The target is an antitoxin SocA-like Panacea domain-containing protein from Chitinophaga.

Target sequence: MYPASLIAYAFVQRGIAERNYISQLKLQKMVYFAQGYHLSQFGRPLIIEDIEAWKFGPVVPDIYIQYSIFGRSPIVETDILAYDQELRSKLKTLDSQAWQAINYTWEATRDVSARRLSEWTHEPDGPWQKYYYAKDDGEGNRKVIDNKDIQDFFRKFLAKTN

Starting binder sequence: NGLTLEERYEKILDSDVFVSEDGDERARFLIEVLGAYLREKKANGEDASQMYFISRSIYNFIKNRASEEVKKEYEDVIAL

Predicted complex (target, then binder):
Amino acid sequence: MYPASLIAYAFVQRGIAERNYISQLKLQKMVYFAQGYHLSQFGRPLIIEDIEAWKFGPVVPDIYIQYSIFGRSPIVETDILAYDQELRSKLKTLDSQAWQAINYTWEATRDVSARRLSEWTHEPDGPWQKYYYAKDDGEGNRKVIDNKDIQDFFRKFLAKTN
Amino acid sequence: NGLTLEERYEKILDSDVFVSEDGDERARFLIEVLGAYLREKKANGEDASQMYFISRSIYNFIKNRASEEVKKEYEDVIAL
């Protein structure tokens, strides 16, 4: 498992390198997809942090804090990020399974809009819907999407796309 | 009175907040985001140890774009 901040950074750097710059909203959906891919293929989480069910889809709060300075704008550079050099160096610690999840996710999502990805995460009987509306019916303070539900969804979803 | 972390995320995405070129307005928004994050971590009994790492870019923005008044507000939030 890796910090979500490192997985997010990998996507941001891919976007910059390919001049396919991504916004915070898209970044959140890419990290969610990579977690689901990794859970479905390898049976273990990619990221350490929980994914929460928010209004516009799954979110990792730490990624939001990390990239909040960009607002809704595409992330065109990382020189203004604190620890940019450390994150760049830490990309070398990602194993082959992590890169498989990142690379698959990039190819599957790079040409899909953030809005379309957000809408996709809202699909009926999906992991987001189960926990987002449970919040409305319950008194729980956290909207954590259980990794088992993410895994089960992605196993079905990825089987259909092959 | 305080908005949740999620509600502040919705504001960024709908984003009249980020049309302003006023460094203090943007800095105060970011300070409130960080404050909401810390309150929610504390309320959930969760560790905020990564906060320095993930929030340092907020600090750099405030240092470079905000007034001394707003810099002190930031210091008060992180001194919790």
């Amino acid at each position: 498992m890796y910090p979500a901040s490192l997985i997010a950074y990998a996507f941001v750097q891919r976007g910059i390198a390919e001049r396919n710059y991504i916004s915070q909203l898209k970044l959140q959906k890419m990290v969610y997809f990579a977690q689901g891919y990794h859970l479905s293929q390898f049976g273990r989480p990619l990221i350490i942090e929980d994914i929460e069910a928010w209004k516009f889809g799954p979110v990792v709060p730490d990624i939001y804090i990390q990239y909040s300075i960009f607002g809704r704008s595409p992330i065109v550079e990382t020189d203004i990020l604190a620890y940019d050099q450390e994150l760049r160096s830490k990309l070398k610690t990602l194993d082959s399974q992590a890169w498989q999840a990142i690379n698959y996710t990039w190819e599957a999502t790079r040409d899909v809009s953030a809005r379309r990805l957000s809408e996709w995460t809202h699909e009926p009987d999906g992991p987001w819907q189960k926990y987002y509306y449970a919040k409305d019916d319950g008194e729980g303070n956290r909207k954590v999407i259980d990794n088992k539900d993410i895994q089960d969804f992605f196993r079905k979803f990825l089987a259909k796309t092959n | 009175n305080g908005l949740t972390l999620e509600e502040r995320y919705e504001k960024i995405l709908d984003s009249d907040v980020f049309v302003s070129e006023d460094g203090d307005e943007r800095a105060r928004f970011l300070i409130e985001v960080l404050g909401a994050y810390l309150r929610e971590k504390k309320a959930n009994g969760e560790d905020a140890s990564q906060m320095y790492f993930i929030s340092r870019s907020i600090y750099n923005f405030i240092k470079n774009r905000a007034s001394e008044e707003v810099k002190k507000e930031y210091e008060d939030v992180i001194a919790l």

All structures and binding changes here are computed predictions, not experimental observations.

Do Y37E and I58Q damage the interface? In the starting binder, Y37 on helix 2 hydrogen-bonds to target D62 and rests against D62 and I65, while I58 on helix 3 grazes target I65, S68 and I69. Yes, predicted binding suffers greatly. The candidate has no reliable pose, so its contacts cannot be read. A glutamate near D62 could bring charge repulsion, but either substitution may be responsible.

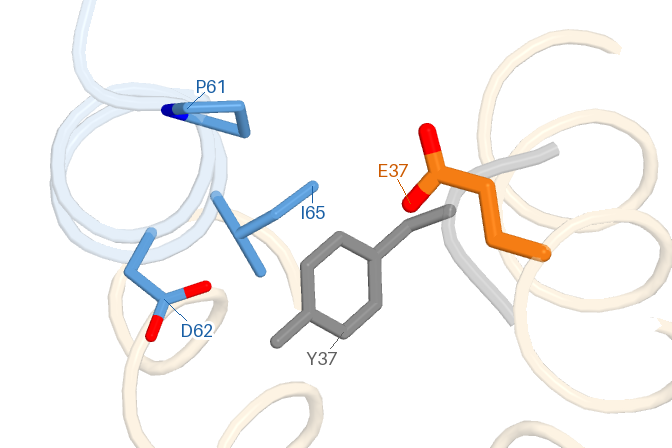
Y37E is overlaid on the earlier pose near target P61, D62 and I65, with the old side chain gray, the new one orange and target residues blue. Here and below, any dashes link polar atoms that lie close in one sampled model; only those that persist from model to model count as bonds in the text.

What do L30M and I58L do to affinity? Binder L30, on helix 2, sits against target S68 and I69, beside the light contacts of I58. They lower predicted affinity sharply. M30 keeps the same partners, L58 has no stable contact, and binder Y37 loses its hold on target D62. Both substitutions preserve hydrophobic character, so side-chain shape may matter here.

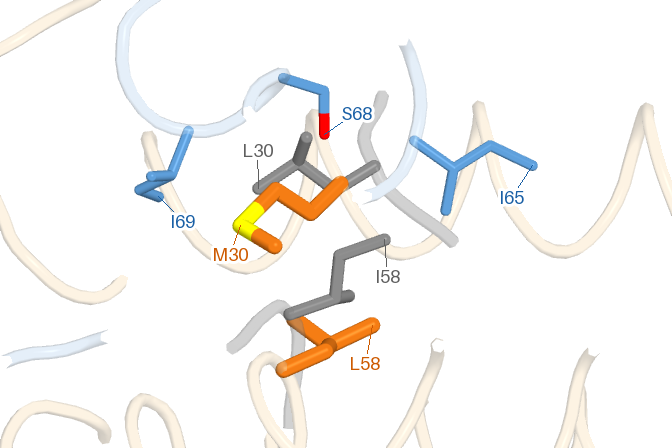
L30M and I58L are shown with target I65, S68 and I69.

Does I12Y make the binder bind better? I12, on helix 1, touches target Y64 and G71. Yes, predicted binding goes up. Y12 keeps those partners, reaches target Q24 and S68, and hydrogen-bonds to Q24 and the G71 backbone. Tyrosine probably suits this partly polar patch because it offers both a broad ring and a hydroxyl. This candidate becomes the parent, the design on which further substitutions are made.

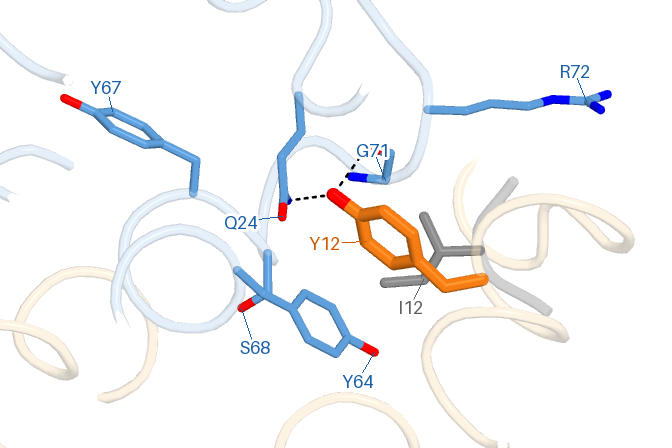
I12Y is shown with target Q24, Y64, Y67, S68, G71 and R72.

Is the binder improved by F18E and S57M? Its loop residue F18 lies against target G71, and S57 on helix 3 touches target I69 and hydrogen-bonds to the Q66 backbone. It appears not; modelled binding worsens. E18 contacts target R72 without forming a salt bridge, and M57 meets Q66, L81 and A82 but lacks serine's hydrogen bond. Helix 1 also loses some contact with target W54 and F56. Losing the ring or the hydroxyl could explain the decline.

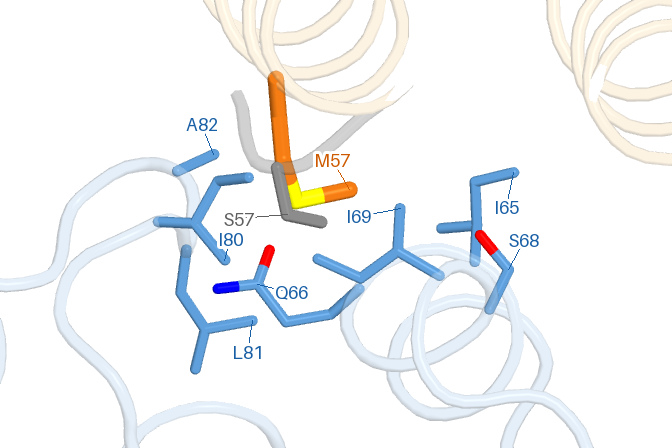
S57M is shown with target I65, Q66, S68, I69, I80, L81 and A82.

How would L5I and L34Y affect target engagement? Binder L5, on helix 1, leans on target W54 and Y64, while L34 on helix 2 only brushes target I65. Engagement is predicted to be much weaker. I5 keeps its partners and Y34 presses against I65, but binder E10 loses target F56 and binder Y12 loses its packing against target Q24. The bulkier tyrosine or the differently branched isoleucine may disturb how the helices sit.

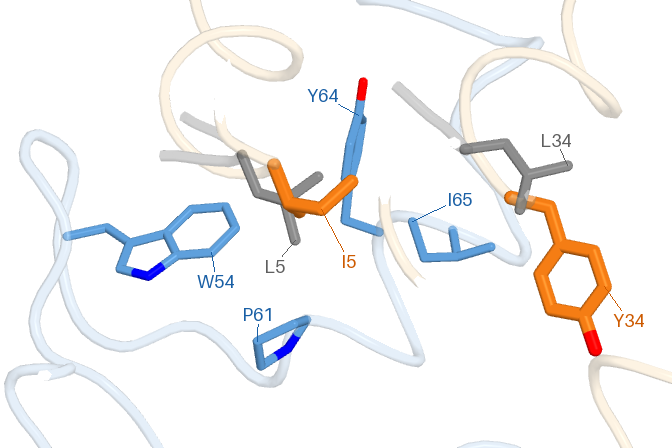
L5I and L34Y are shown with target W54, P61, Y64 and I65.

What verdict would you give E6D and L13Y? Both lie on binder helix 1, where E6 touches target W54 and L13 touches target F56. The verdict is strongly unfavourable; computed binding goes down. D6 keeps W54 and adds a hydrogen bond to the target K55 backbone. Y13 leaves F56 for target L25 and R72, bonding to the L25 backbone. These new bonds may not repay the loss of leucine's fit against F56.

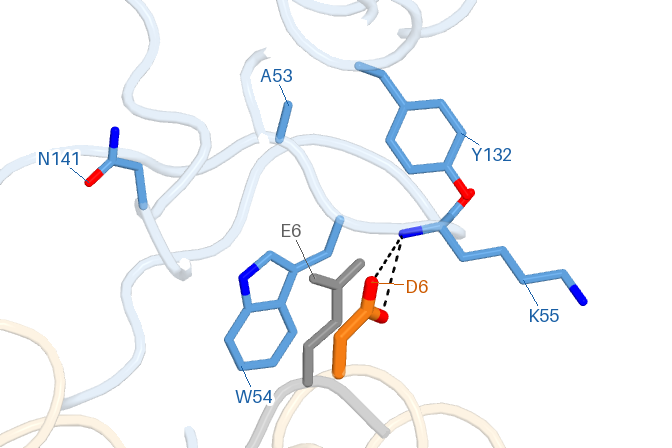
E6D is shown with target A53, W54, K55, Y132 and N141.

Would R8S and Q50K harm the interface? In the parent, R8 on helix 1 barely reaches target Y64, and Q50 on helix 3 makes only glancing contact with target D62. No, they are predicted to benefit binding. S8 hydrogen-bonds to Y64 through both backbone and side chain, while K50 forms salt bridges with target E49 and D62. A small polar residue and a positive charge facing acids are both plausible gains, though their shares cannot be separated. This candidate is the new parent and retains Y12.

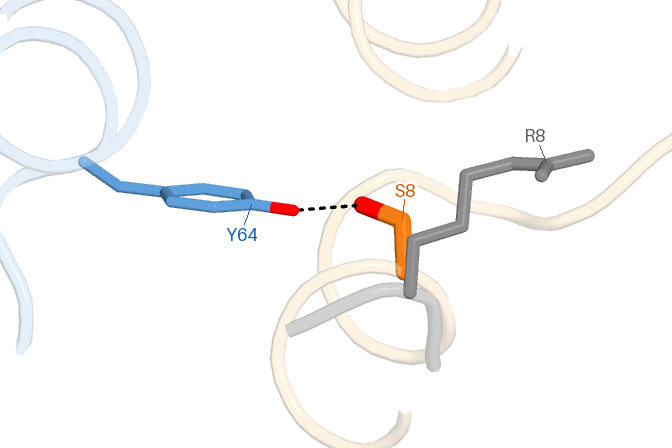
R8S is shown with target Y64.

What happens to affinity with L5I and L13P? Binder L5 still rests on target W54 and Y64, and binder L13 on target F56. Predicted affinity falls steeply. I5 again keeps its partners, whereas P13 loses F56 and only skims target R72. Proline removes much of the hydrophobic side chain and can distort a helix, making it a likely cause, although L5I is never tested alone.

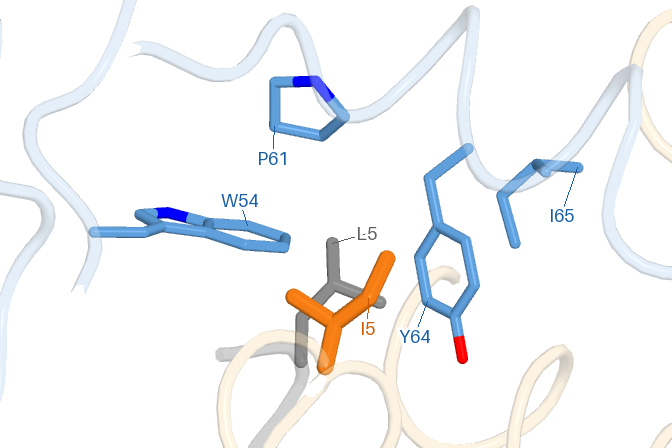
L5I is shown with target W54, P61, Y64 and I65.

Do Y9V and I54N strengthen binding? Binder Y9, on helix 1, nestles among target Q24, W54, V59 and Y64, and I54 on helix 3 lies against target D62 and I65. No, the candidate is predicted to bind far worse. V9 reaches only W54 and Y64, and binder S8 loses its bonds to Y64. N54 hydrogen-bonds to target D62 and Q66 but gives up I65. Both substitutions remove hydrophobic surface, which the new polar contacts probably cannot replace.

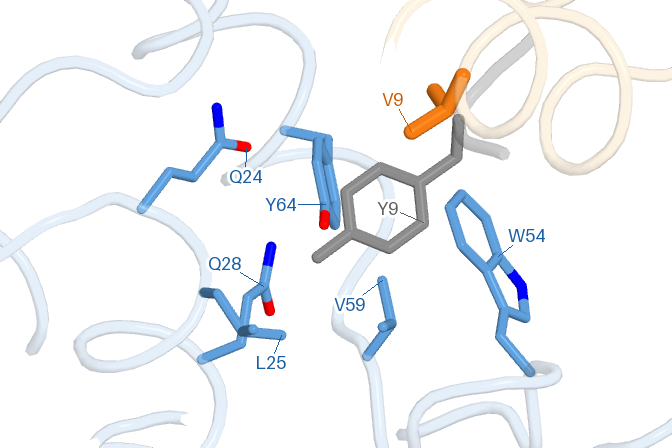
Y9V is shown with target Q24, L25, Q28, W54, V59 and Y64.

Does I54V improve the binder? It shortens the side chain that meets target D62 and I65 by one carbon. It appears not; predicted binding hardly changes. V54 keeps both partners, suggesting that a slightly smaller branched hydrophobic residue is enough here. The parent keeps I54.

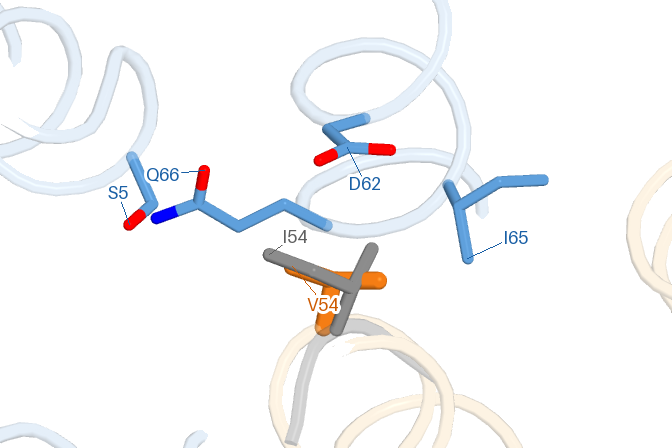
I54V is shown with target S5, D62, I65 and Q66.

What follows for engagement from S8K and S57F? Binder S8 hydrogen-bonds to target Y64, and binder S57 now touches just target I69. Expected engagement is much weaker. K8 loses the bonds and scarcely meets Y64, much like the parent's earlier arginine. F57 spreads across target Q66, Y67, I69, I80, L81 and D84, so wider contact does not guarantee a better design. The lost bonds or crowding by the ring could be to blame.

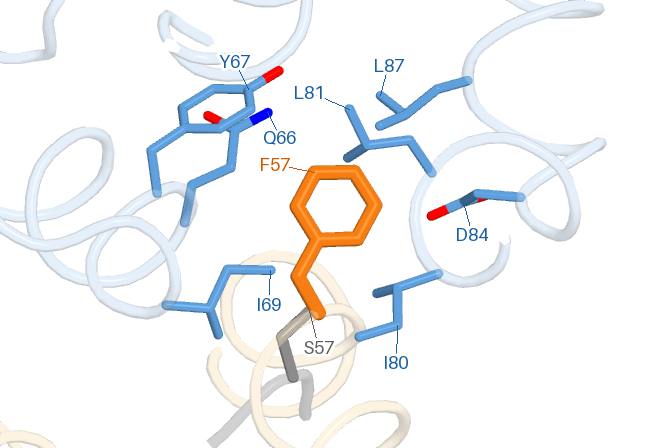
S57F is shown with target Q66, Y67, I69, I80, L81, D84 and L87.

How would you judge L30A, which trims the binder leucine lying against target S68 and I69? It is highly unfavourable; modelled binding drops. A30 still touches both residues, but the pose shifts, and binder Y12 loses its bond to target Q24 and its contacts with Y64 and S68. Together with the methionine candidate, this suggests that leucine's particular size and shape help seat the binder.

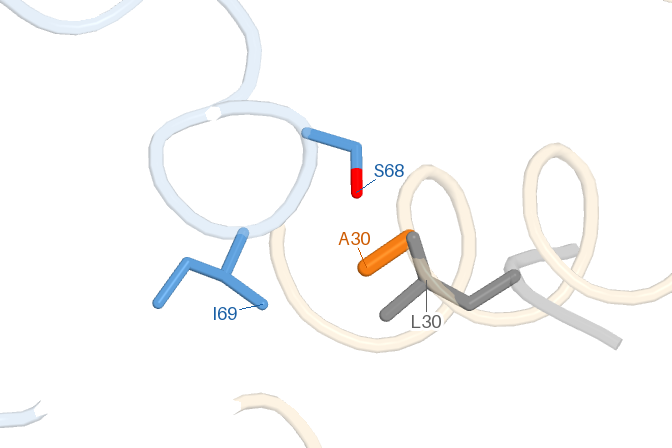
L30A is shown with target S68 and I69.

Do Y12R and R56L weaken the interface? Binder Y12 spans target Q24, Y64, S68 and G71, bonding to Q24 and the G71 backbone, while R56 on helix 3 just grazes target A82. Yes, binding is predicted to suffer badly. R12 retains only G71 and its backbone bond, and L56 settles against target A82 and Y83. Given the earlier gain from I12Y alone, losing the tyrosine is the likelier cause.

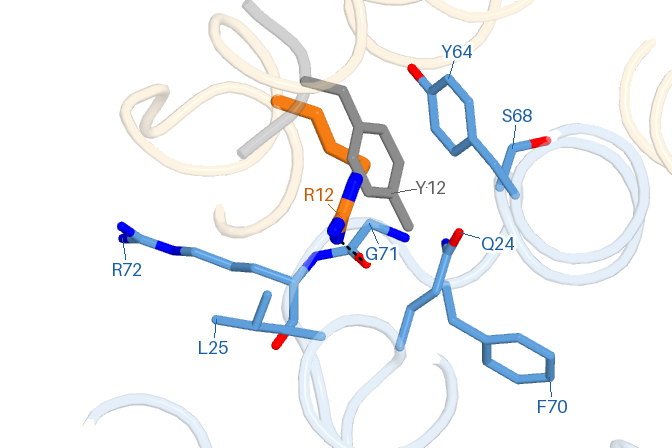
Y12R is shown with target Q24, L25, Y64, S68, F70, G71 and R72.

What does L13A, which shrinks the binder side chain resting on target F56, do to affinity? It lowers predicted affinity greatly. A13 still touches F56, but binder Y12, F53 and I54 lose contact with target S68, L87 and D62, respectively. The local contact list explains little. Since the tyrosine and proline candidates also fare poorly, this spot probably needs leucine's shape and bulk.

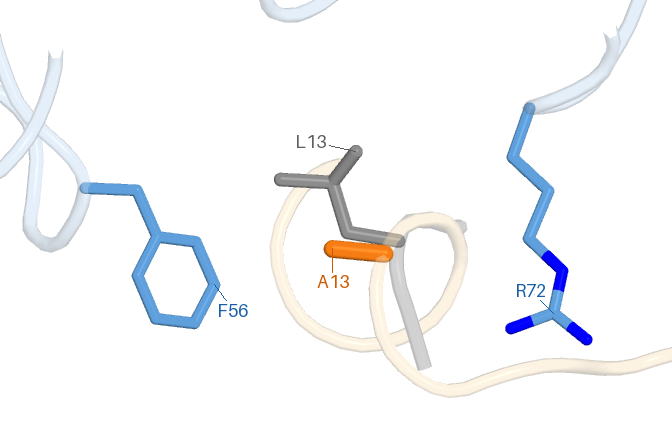
L13A is shown with target F56 and R72.

Does the binder bind better with F18W and F61K? Its F18 lies against target G71, and its F61, on helix 3, lightly touches target I69. No, predicted binding is far worse. W18 extends over target I69, F70 and G71, K61 finds no lasting partner, and binder Y12 loses Y64, S68 and its bond to Q24 on the target. The larger ring may displace Y12, or lysine may unsettle a hydrophobic region.

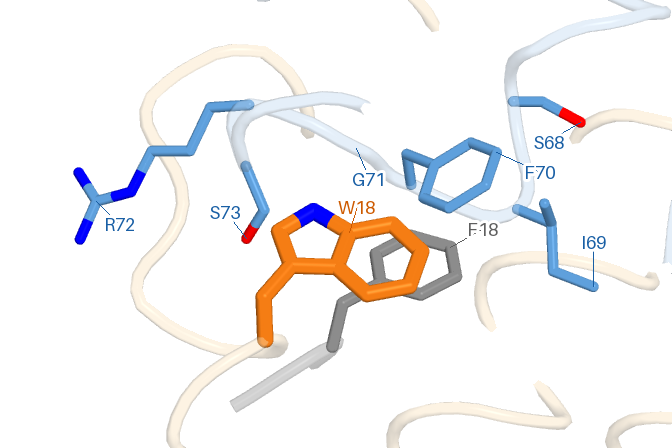
F18W is shown with target S68, I69, F70, G71, R72 and S73.

The best design overall carries R8S, I12Y and Q50K. It is predicted to bind far better than the starting binder, and its interface is modelled with confidence.

Final binder sequence: NGLTLEESYEKYLDSDVFVSEDGDERARFLIEVLGAYLREKKANGEDASKMYFISRSIYNFIKNRASEEVKKEYEDVIAL

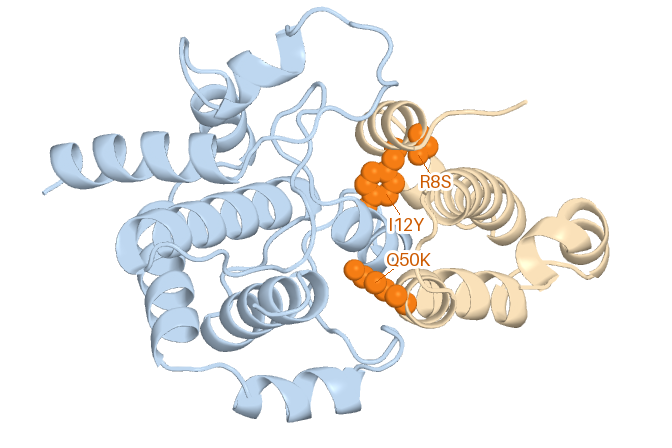
The final complex is shown with the target pale blue, the binder pale orange and the side chains that differ from the start as orange spheres.

The predictions favour a binder whose first helix covers target W54, F56 and Y64 with L5, Y9 and L13, and whose Y12 combines ring contact with hydrogen bonds to target Q24 and G71. They favour leucine at binder position 30 against target S68 and I69, and isoleucine or valine at 54 against target I65. The evidence is clearest at 12, 13, 30 and 54, where substitutions are tested alone.

Paired substitutions suggest keeping serine at binder position 8 beside target Y64, lysine at 50 facing target E49 and D62, tyrosine at 37 bonded to D62, phenylalanine at 18 and a small residue at 57. Above all, the predictions argue against trimming L13 or L30 to alanine. They also caution against replacing interface rings with charged side chains, and against adding bulk or hydrogen bonds at the expense of an existing fit.